# Fitting a helical minibinder to the loops of a jacalin-type lectin domain

How does a pair of helices hold on to a surface made mostly of loops? This site, on a jacalin-type lectin domain-containing protein from Didymodactylos carnosus, mixes acidic side chains, exposed glycine backbone and a few hydrophobic groups. A binder has to repay the cost of stripping water from the polar parts while fitting the nonpolar ones.

The target sequence: MLFVVIPCTGWVVTKGLAYGDGVGGSPFDDSTDVGDSCPIYPSMISFAADHLCVASLNTTYKSVHKNSTQLRYDFSQALEDVETLTLDTDEWVIKVNGITGGFINALQFHTNKGRQTRLVGVSSGTSWSEGGGGAKVLSYFNGRYGDEINQIQLNFVPADPGKYISLLATI

The starting 79-residue minibinder: SERKRAIRREMQAVQDDFNADAQEFIETREALLEAADETEDDGQREEIERVIRRLEERFMRGKAETREEQRELYNELQQ

All structures and binding outcomes here are computed from models of the complex, not measured. Each candidate changes the current lead, initially the starting binder, and is compared with it.

## 1. Phe59→Arg and Tyr74→Lys

On the binder's second helix, Phe59 rests against the target's Asp21, and Tyr74 against its His51. What would you expect if they become arginine and lysine?

Expect weaker predicted binding, with no reliable placement on the target. Positive charge might seem suited to an acidic site, but flexible chains may be poor substitutes for flat rings. Either change could be responsible.

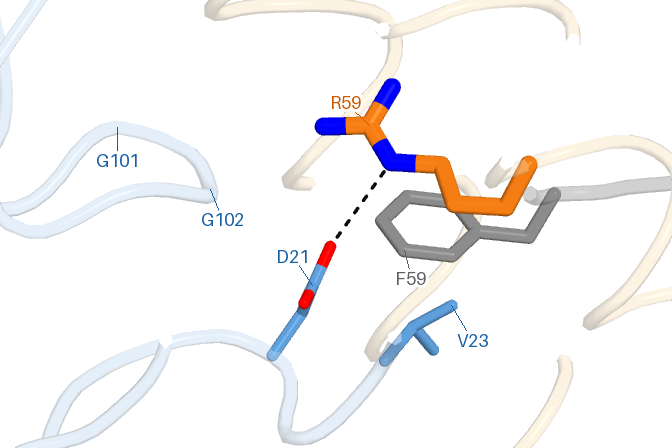
Phe59→Arg near the target's Asp21, Val23, Gly101 and Gly102, with the old side chain gray, the new one orange and target residues blue. These views use one predicted model apiece and draw its polar contacts as dashes; the text follows the consensus of the predictions, so the two can differ.

## 2. Phe59→Tyr

Does adding a hydroxyl to Phe59, the ring against the target's Asp21, leave binding better or worse?

Neither; modelled binding looks about equal. Tyr59 keeps the packing and adds a hydrogen bond to Asp21, which binder Ile26 now touches too. The bond may merely replace one with water. The lead stays.

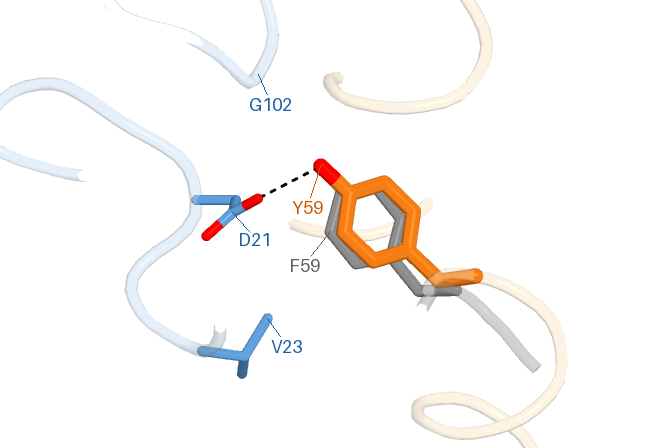
Phe59→Tyr beside the target's Asp21, Val23 and Gly102.

## 3. Gln44→Lys and Tyr74→Phe

Gln44, on the second helix, has no lasting target contact, while Tyr74 lies against the target's His51. May I ask whether lysine and phenylalanine in their places are bad news?

No, neither good nor bad for predicted binding, so neither is kept. Lys44 stays out of the interface and Phe74 still meets His51, suggesting that the hydroxyl is dispensable.

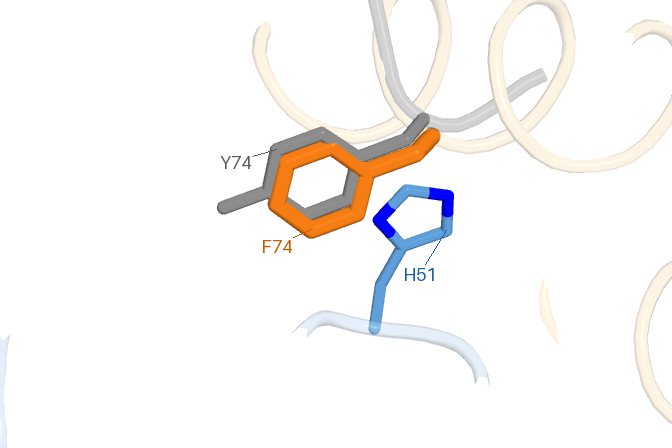
Tyr74→Phe beside the target's His51.

## 4. Asn19→Tyr and Arg71→Gln

Asn19, on the first helix, sits against the target's Gly101 and hydrogen-bonds to its Ser124 and Gly102 backbone. Arg71, on the second, grazes the target's His51 and Gln77. What would you expect from tyrosine at 19 and glutamine at 71?

Weaker binding is predicted, and the binder's position becomes uncertain. Tyrosine is plausibly too bulky so near the target's backbone, though losing the arginine may contribute.

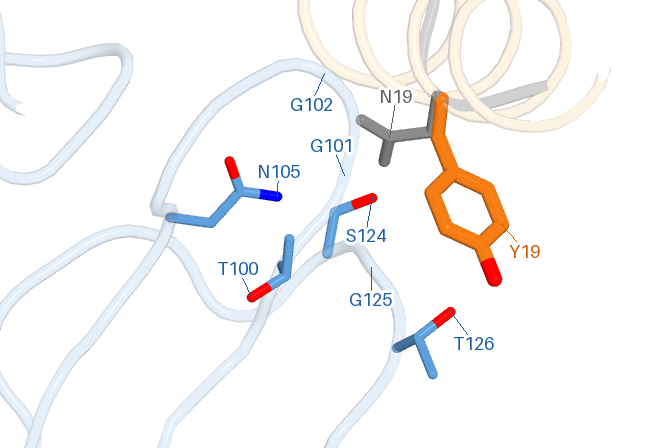
Asn19→Tyr laid onto the earlier design's pose, near the target's Gly101, Gly102, Asn105 and Ser124.

## 5. Asp16→Leu

Asp16, on the first helix, hydrogen-bonds to the target's Ser124. Tell me, is binding better or worse with leucine there?

Neither; the prediction hardly moves, and the lead stays. Leu16 only brushes Ser124, and binder Gln12 loses its bond to that serine too. These side-chain bonds apparently add little.

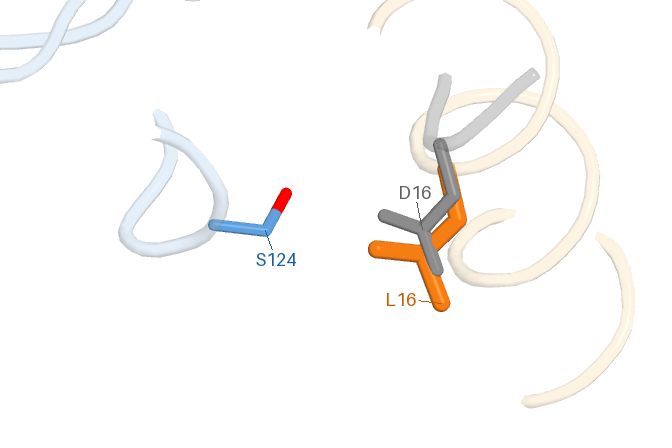
Asp16→Leu beside the target's Ser124.

## 6. Gln12→Leu

One turn earlier, Gln12 also hydrogen-bonds to the target's Ser124. Is replacing it with leucine bad news?

No, predicted binding is about the same, and Gln12 stays. Leu12 scarcely reaches Ser124. Binder Gln15 gains a hydrogen bond to the target's Leu52 backbone while binder Arg67 loses its salt bridge to the target's Asp50, so gains and losses may cancel.

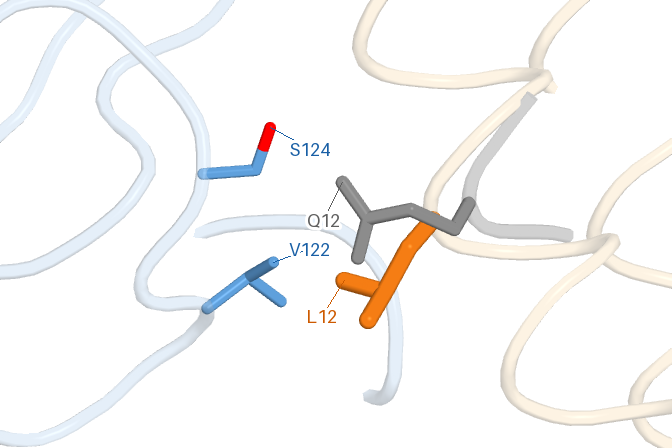
Gln12→Leu near the target's Val122 and Ser124.

## 7. Phe18→Ala

Phe18, on the first helix, presses against the target's Gly102 and Phe103. What would you expect if it shrinks to alanine?

Expect far weaker predicted binding, with no convincing docked arrangement. This lone change suggests that the ring is an anchor, covering a nonpolar patch that a methyl group cannot.

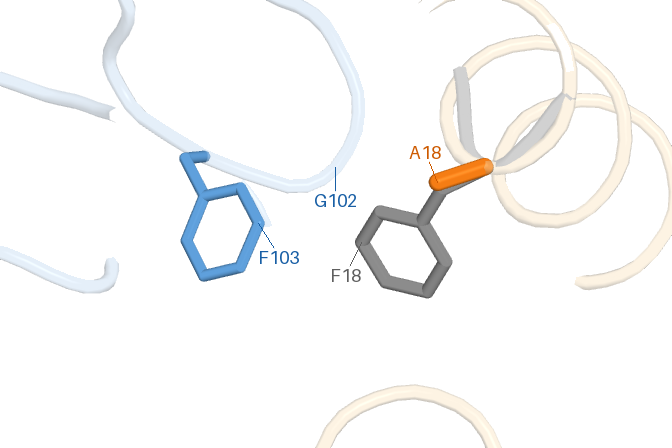
Phe18→Ala laid onto the earlier design's pose, by the target's Gly102 and Phe103.

## 8. Phe59→Pro and Arg67→Lys

Phe59 contacts the target's Asp21. Two turns along, Arg67 forms salt bridges with the target's Asp50 and Glu148 and leans on its Leu52. Do proline at 59 and lysine at 67 leave binding better or worse?

Worse, by prediction, and the complex is no longer well defined. Proline removes a ring and may distort the helix, while lysine lacks arginine's broad head for spanning carboxylates. Their effects cannot be separated.

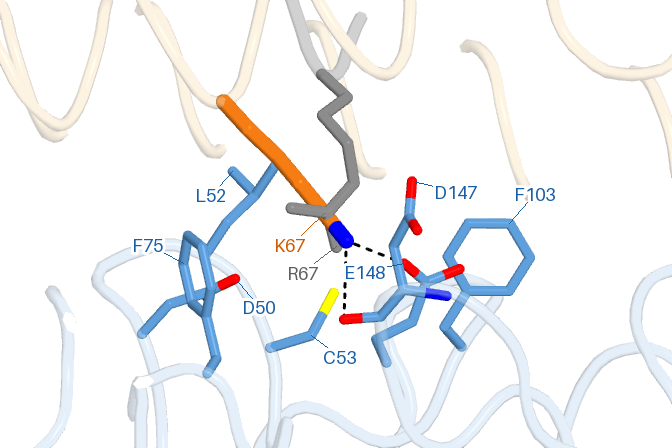
Arg67→Lys among the target's Asp50, Leu52, Asp147 and Glu148.

## 9. Phe59→Asn and Arg71→Val

Phe59 lies on the target's Asp21, and Arg71 skims its His51 and Gln77. Might asparagine at 59 and valine at 71 be bad news?

Yes, very bad news for predicted binding; no dependable fit emerges. Both residues favor helices less than those they replace, and the ring at 59 is lost again. Either could matter.

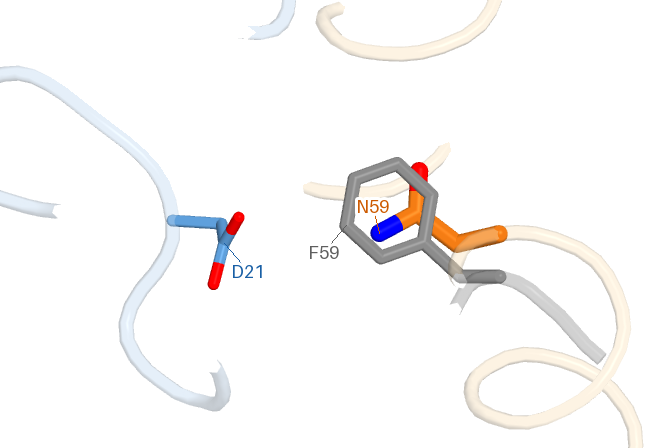
Phe59→Asn beside the target's Asp21.

## 10. Phe25→Ile and Gln70→Asn

Phe25, on the first helix, just reaches the target's Val23, and Gln70, on the second, just reaches its His51 and Leu52. What would you expect from isoleucine at 25 and asparagine at 70?

Expect much weaker modelled binding and no settled pose. Such faint contacts do not explain the drop; one or both changes may disturb the helices themselves.

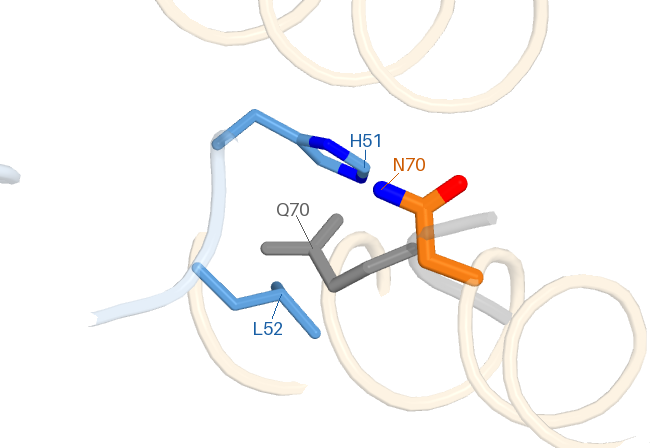
Gln70→Asn near the target's His51 and Leu52.

## 11. Arg71→Pro

Arg71 makes only glancing contact with the target's His51 and Gln77. Is binding better or worse with proline alone in its place?

Far worse, according to the model, which cannot place the binder with confidence. Proline may bend the helix between binder Arg67 and Tyr74. However, every candidate replacing Arg71 has lost ground, so the arginine itself may matter.

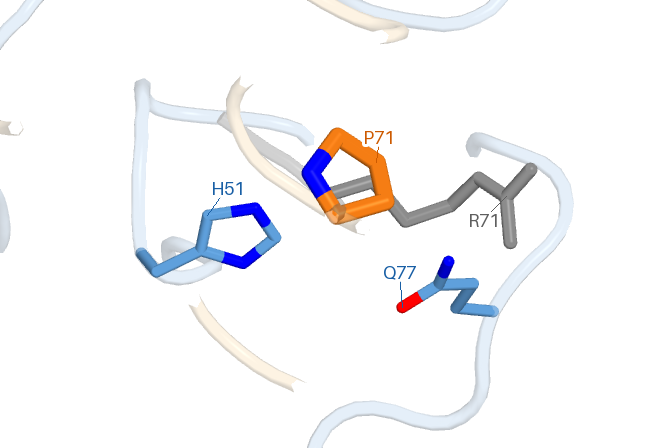
Arg71→Pro laid onto the earlier design's pose, near the target's His51 and Gln77.

## 12. Met60→Gln and Gln70→Met

On the second helix, Met60 nestles against the target's Val23 and Gly24, while Gln70 grazes its His51 and Leu52. May I ask whether glutamine at 60 and methionine at 70 are bad news?

No, good news: predicted binding improves, and this candidate becomes the lead. The binder shifts, leaving Gln60 without a steady partner and Met70 lightly touching the same pair. Binder Gln15 and Phe18 now pack against the target's Leu52, with Gln15 also bonding to its backbone. Binder Met11, Phe18 and Glu56 let go of the target's His51, Gly102 and Val23, respectively. Better seating around Leu52 may explain the gain, which neither change can claim alone.

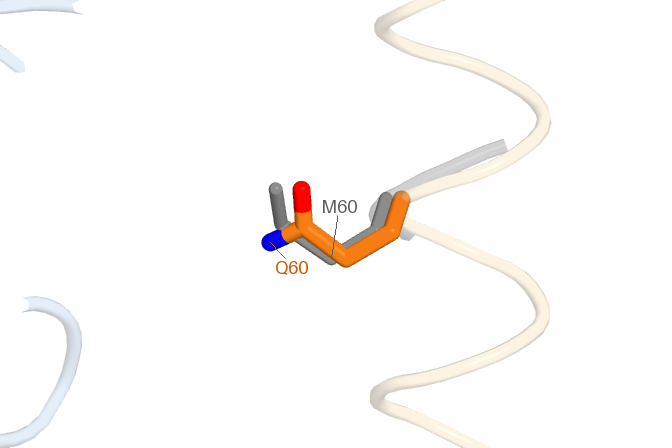
Met60→Gln with the old binder laid onto the new pose and no target residue close enough to draw.

## 13. Gln12→Arg

In the current lead, Gln12 still hydrogen-bonds to the target's Ser124. What would you expect from arginine?

Expect stronger predicted binding; Arg12 is carried forward. It holds no steady contact itself, but binder Ile26 reaches the target's Phe103 and binder Lys63 gains a salt bridge to its Asp147. Binder Glu30 also approaches the like-charged target Asp21. The benefit seems indirect, perhaps from how the binder settles.

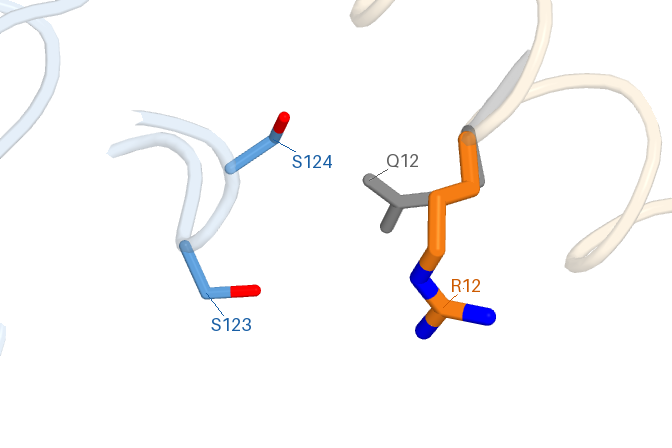
Gln12→Arg near the target's Ser123 and Ser124.

## 14. Arg12→Lys and Asn19→Ala

Arg12 has no regular partner. Asn19 sits on the target's Gly101 and now hydrogen-bonds to its Asn105 and Ser124. Tell me, do lysine at 12 and alanine at 19 leave binding better or worse?

Better, in the model, and both join the lead. Lys12 brushes the target's Ser123 and Ser124, while Ala19 fits against its Gly101 and Ser124. Binder Asp16 gains a backbone hydrogen bond with Ser124, and binder Ala22 meets the target's Phe103. Binder Gln15 trades the target's Leu52 backbone for that of His51, and the Glu30 repulsion disappears. A smaller residue at 19 may let the helix lie closer, though lysine could share the credit.

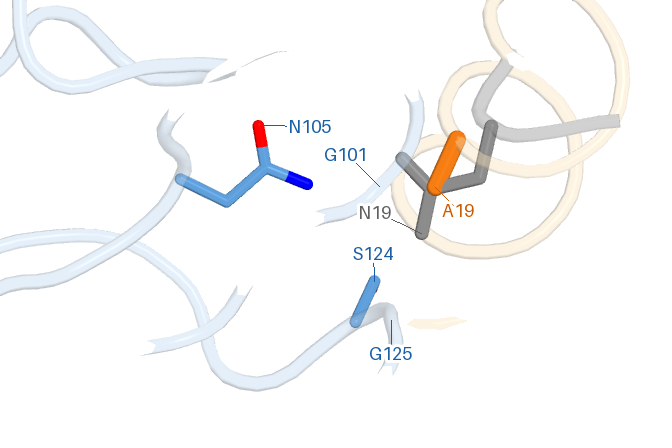
Asn19→Ala by the target's Gly101, Asn105, Ser124 and Gly125.

## 15. Lys12→Pro

Lys12 lightly touches the target's Ser123 and Ser124. Is proline at this spot in the first helix bad news?

No, it is good news for predicted binding, and Pro12 enters the lead. It only grazes Ser124, so contacts do not explain the gain. Proline usually strains a helix, making this a poor basis for a general rule.

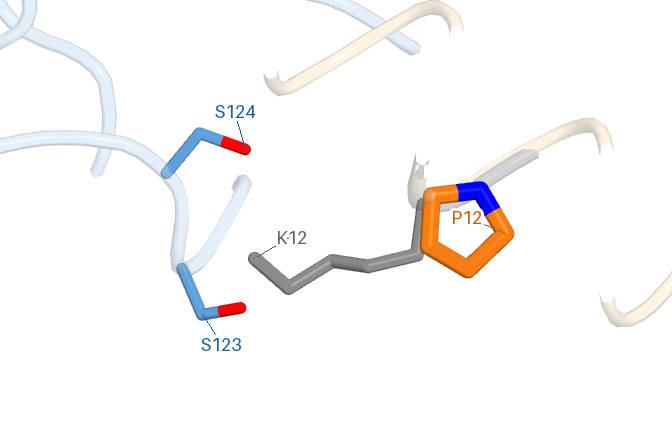
Lys12→Pro near the target's Ser123 and Ser124.

## 16. Ala19→Val

Ala19 lies against the target's Gly101 and Ser124. What would you expect from valine?

Expect far weaker predicted binding. Val19 touches the same residues, but binder Asp16 loses its backbone bond with Ser124, and binder Lys63 and Met70 stop packing against the target's Glu148 and Leu52, respectively. The branched side chain probably props the binder away from the surface.

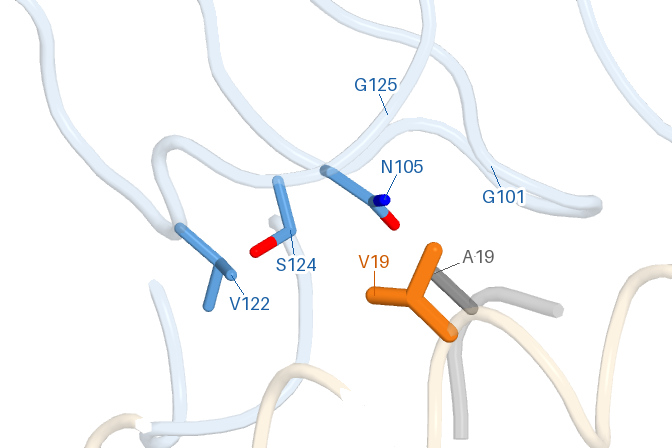
Ala19→Val among the target's Gly101, Asn105, Val122 and Ser124.

## 17. Ala19→Leu and Arg29→Lys

Ala19 contacts the target's Gly101 and Ser124. Further along the helix, Arg29 forms a salt bridge with the target's Asp21 and rests on its Val23. Do leucine at 19 and lysine at 29 leave binding better or worse?

Much worse, by prediction, with no trustworthy pose. Crowding at 19 would fit the valine result, although lysine may also hold Asp21 less well.

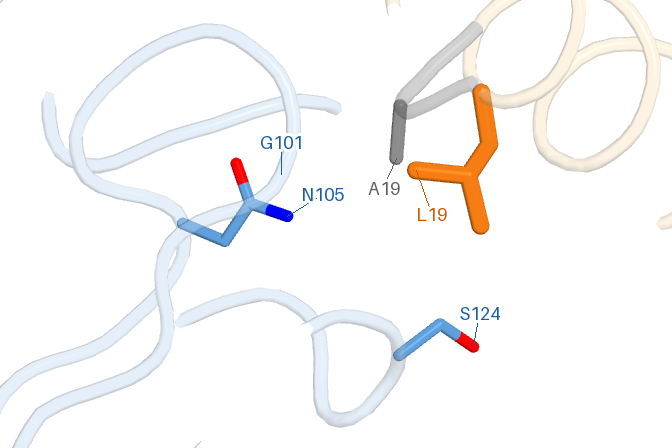
Ala19→Leu near the target's Gly101, Asn105 and Ser124.

## Which design comes out on top?

Candidate 15 does, carrying Gln12→Pro, Asn19→Ala, Met60→Gln and Gln70→Met. Its modelled interface is well defined, and its predicted binding is far better than the starting binder's.

Its sequence: SERKRAIRREMPAVQDDFAADAQEFIETREALLEAADETEDDGQREEIERVIRRLEERFQRGKAETREEMRELYNELQQ

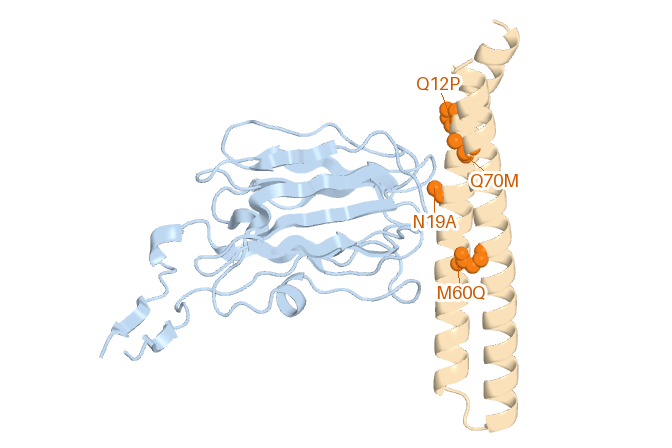
The final complex, with the target pale blue, the binder pale orange and side chains that differ from the start as orange spheres.

## What does this target want from a binder?

The predictions favor nonpolar cover for the target's Leu52 and Phe103. Binder Phe18 spans both and is the best-supported anchor. Ala22, Ile26 and Phe59 surround Phe103, while Met70 covers Leu52 and, with the ring at 74, the target's His51. Aromatic residues appear to suit binder positions 59 and 74.

Positive side chains meet the acids in the favored model: binder Arg29 pairs with the target's Asp21, Lys63 with its Asp147 and Glu148, and Arg67 with its Asp50 and Glu148. None is tested alone. Binder Gln15 and Gln23 bond to exposed target backbone at His51 and Gly102, while Asp16 meets the target's Ser124.

Binder position 19 appears to need a small residue, ideally alanine, whereas position 12 tolerates variety and does best with proline. The predictions argue against bulk or branching at 19, trimming Phe18, proline at 71, and assuming that a lightly touching residue is free to change.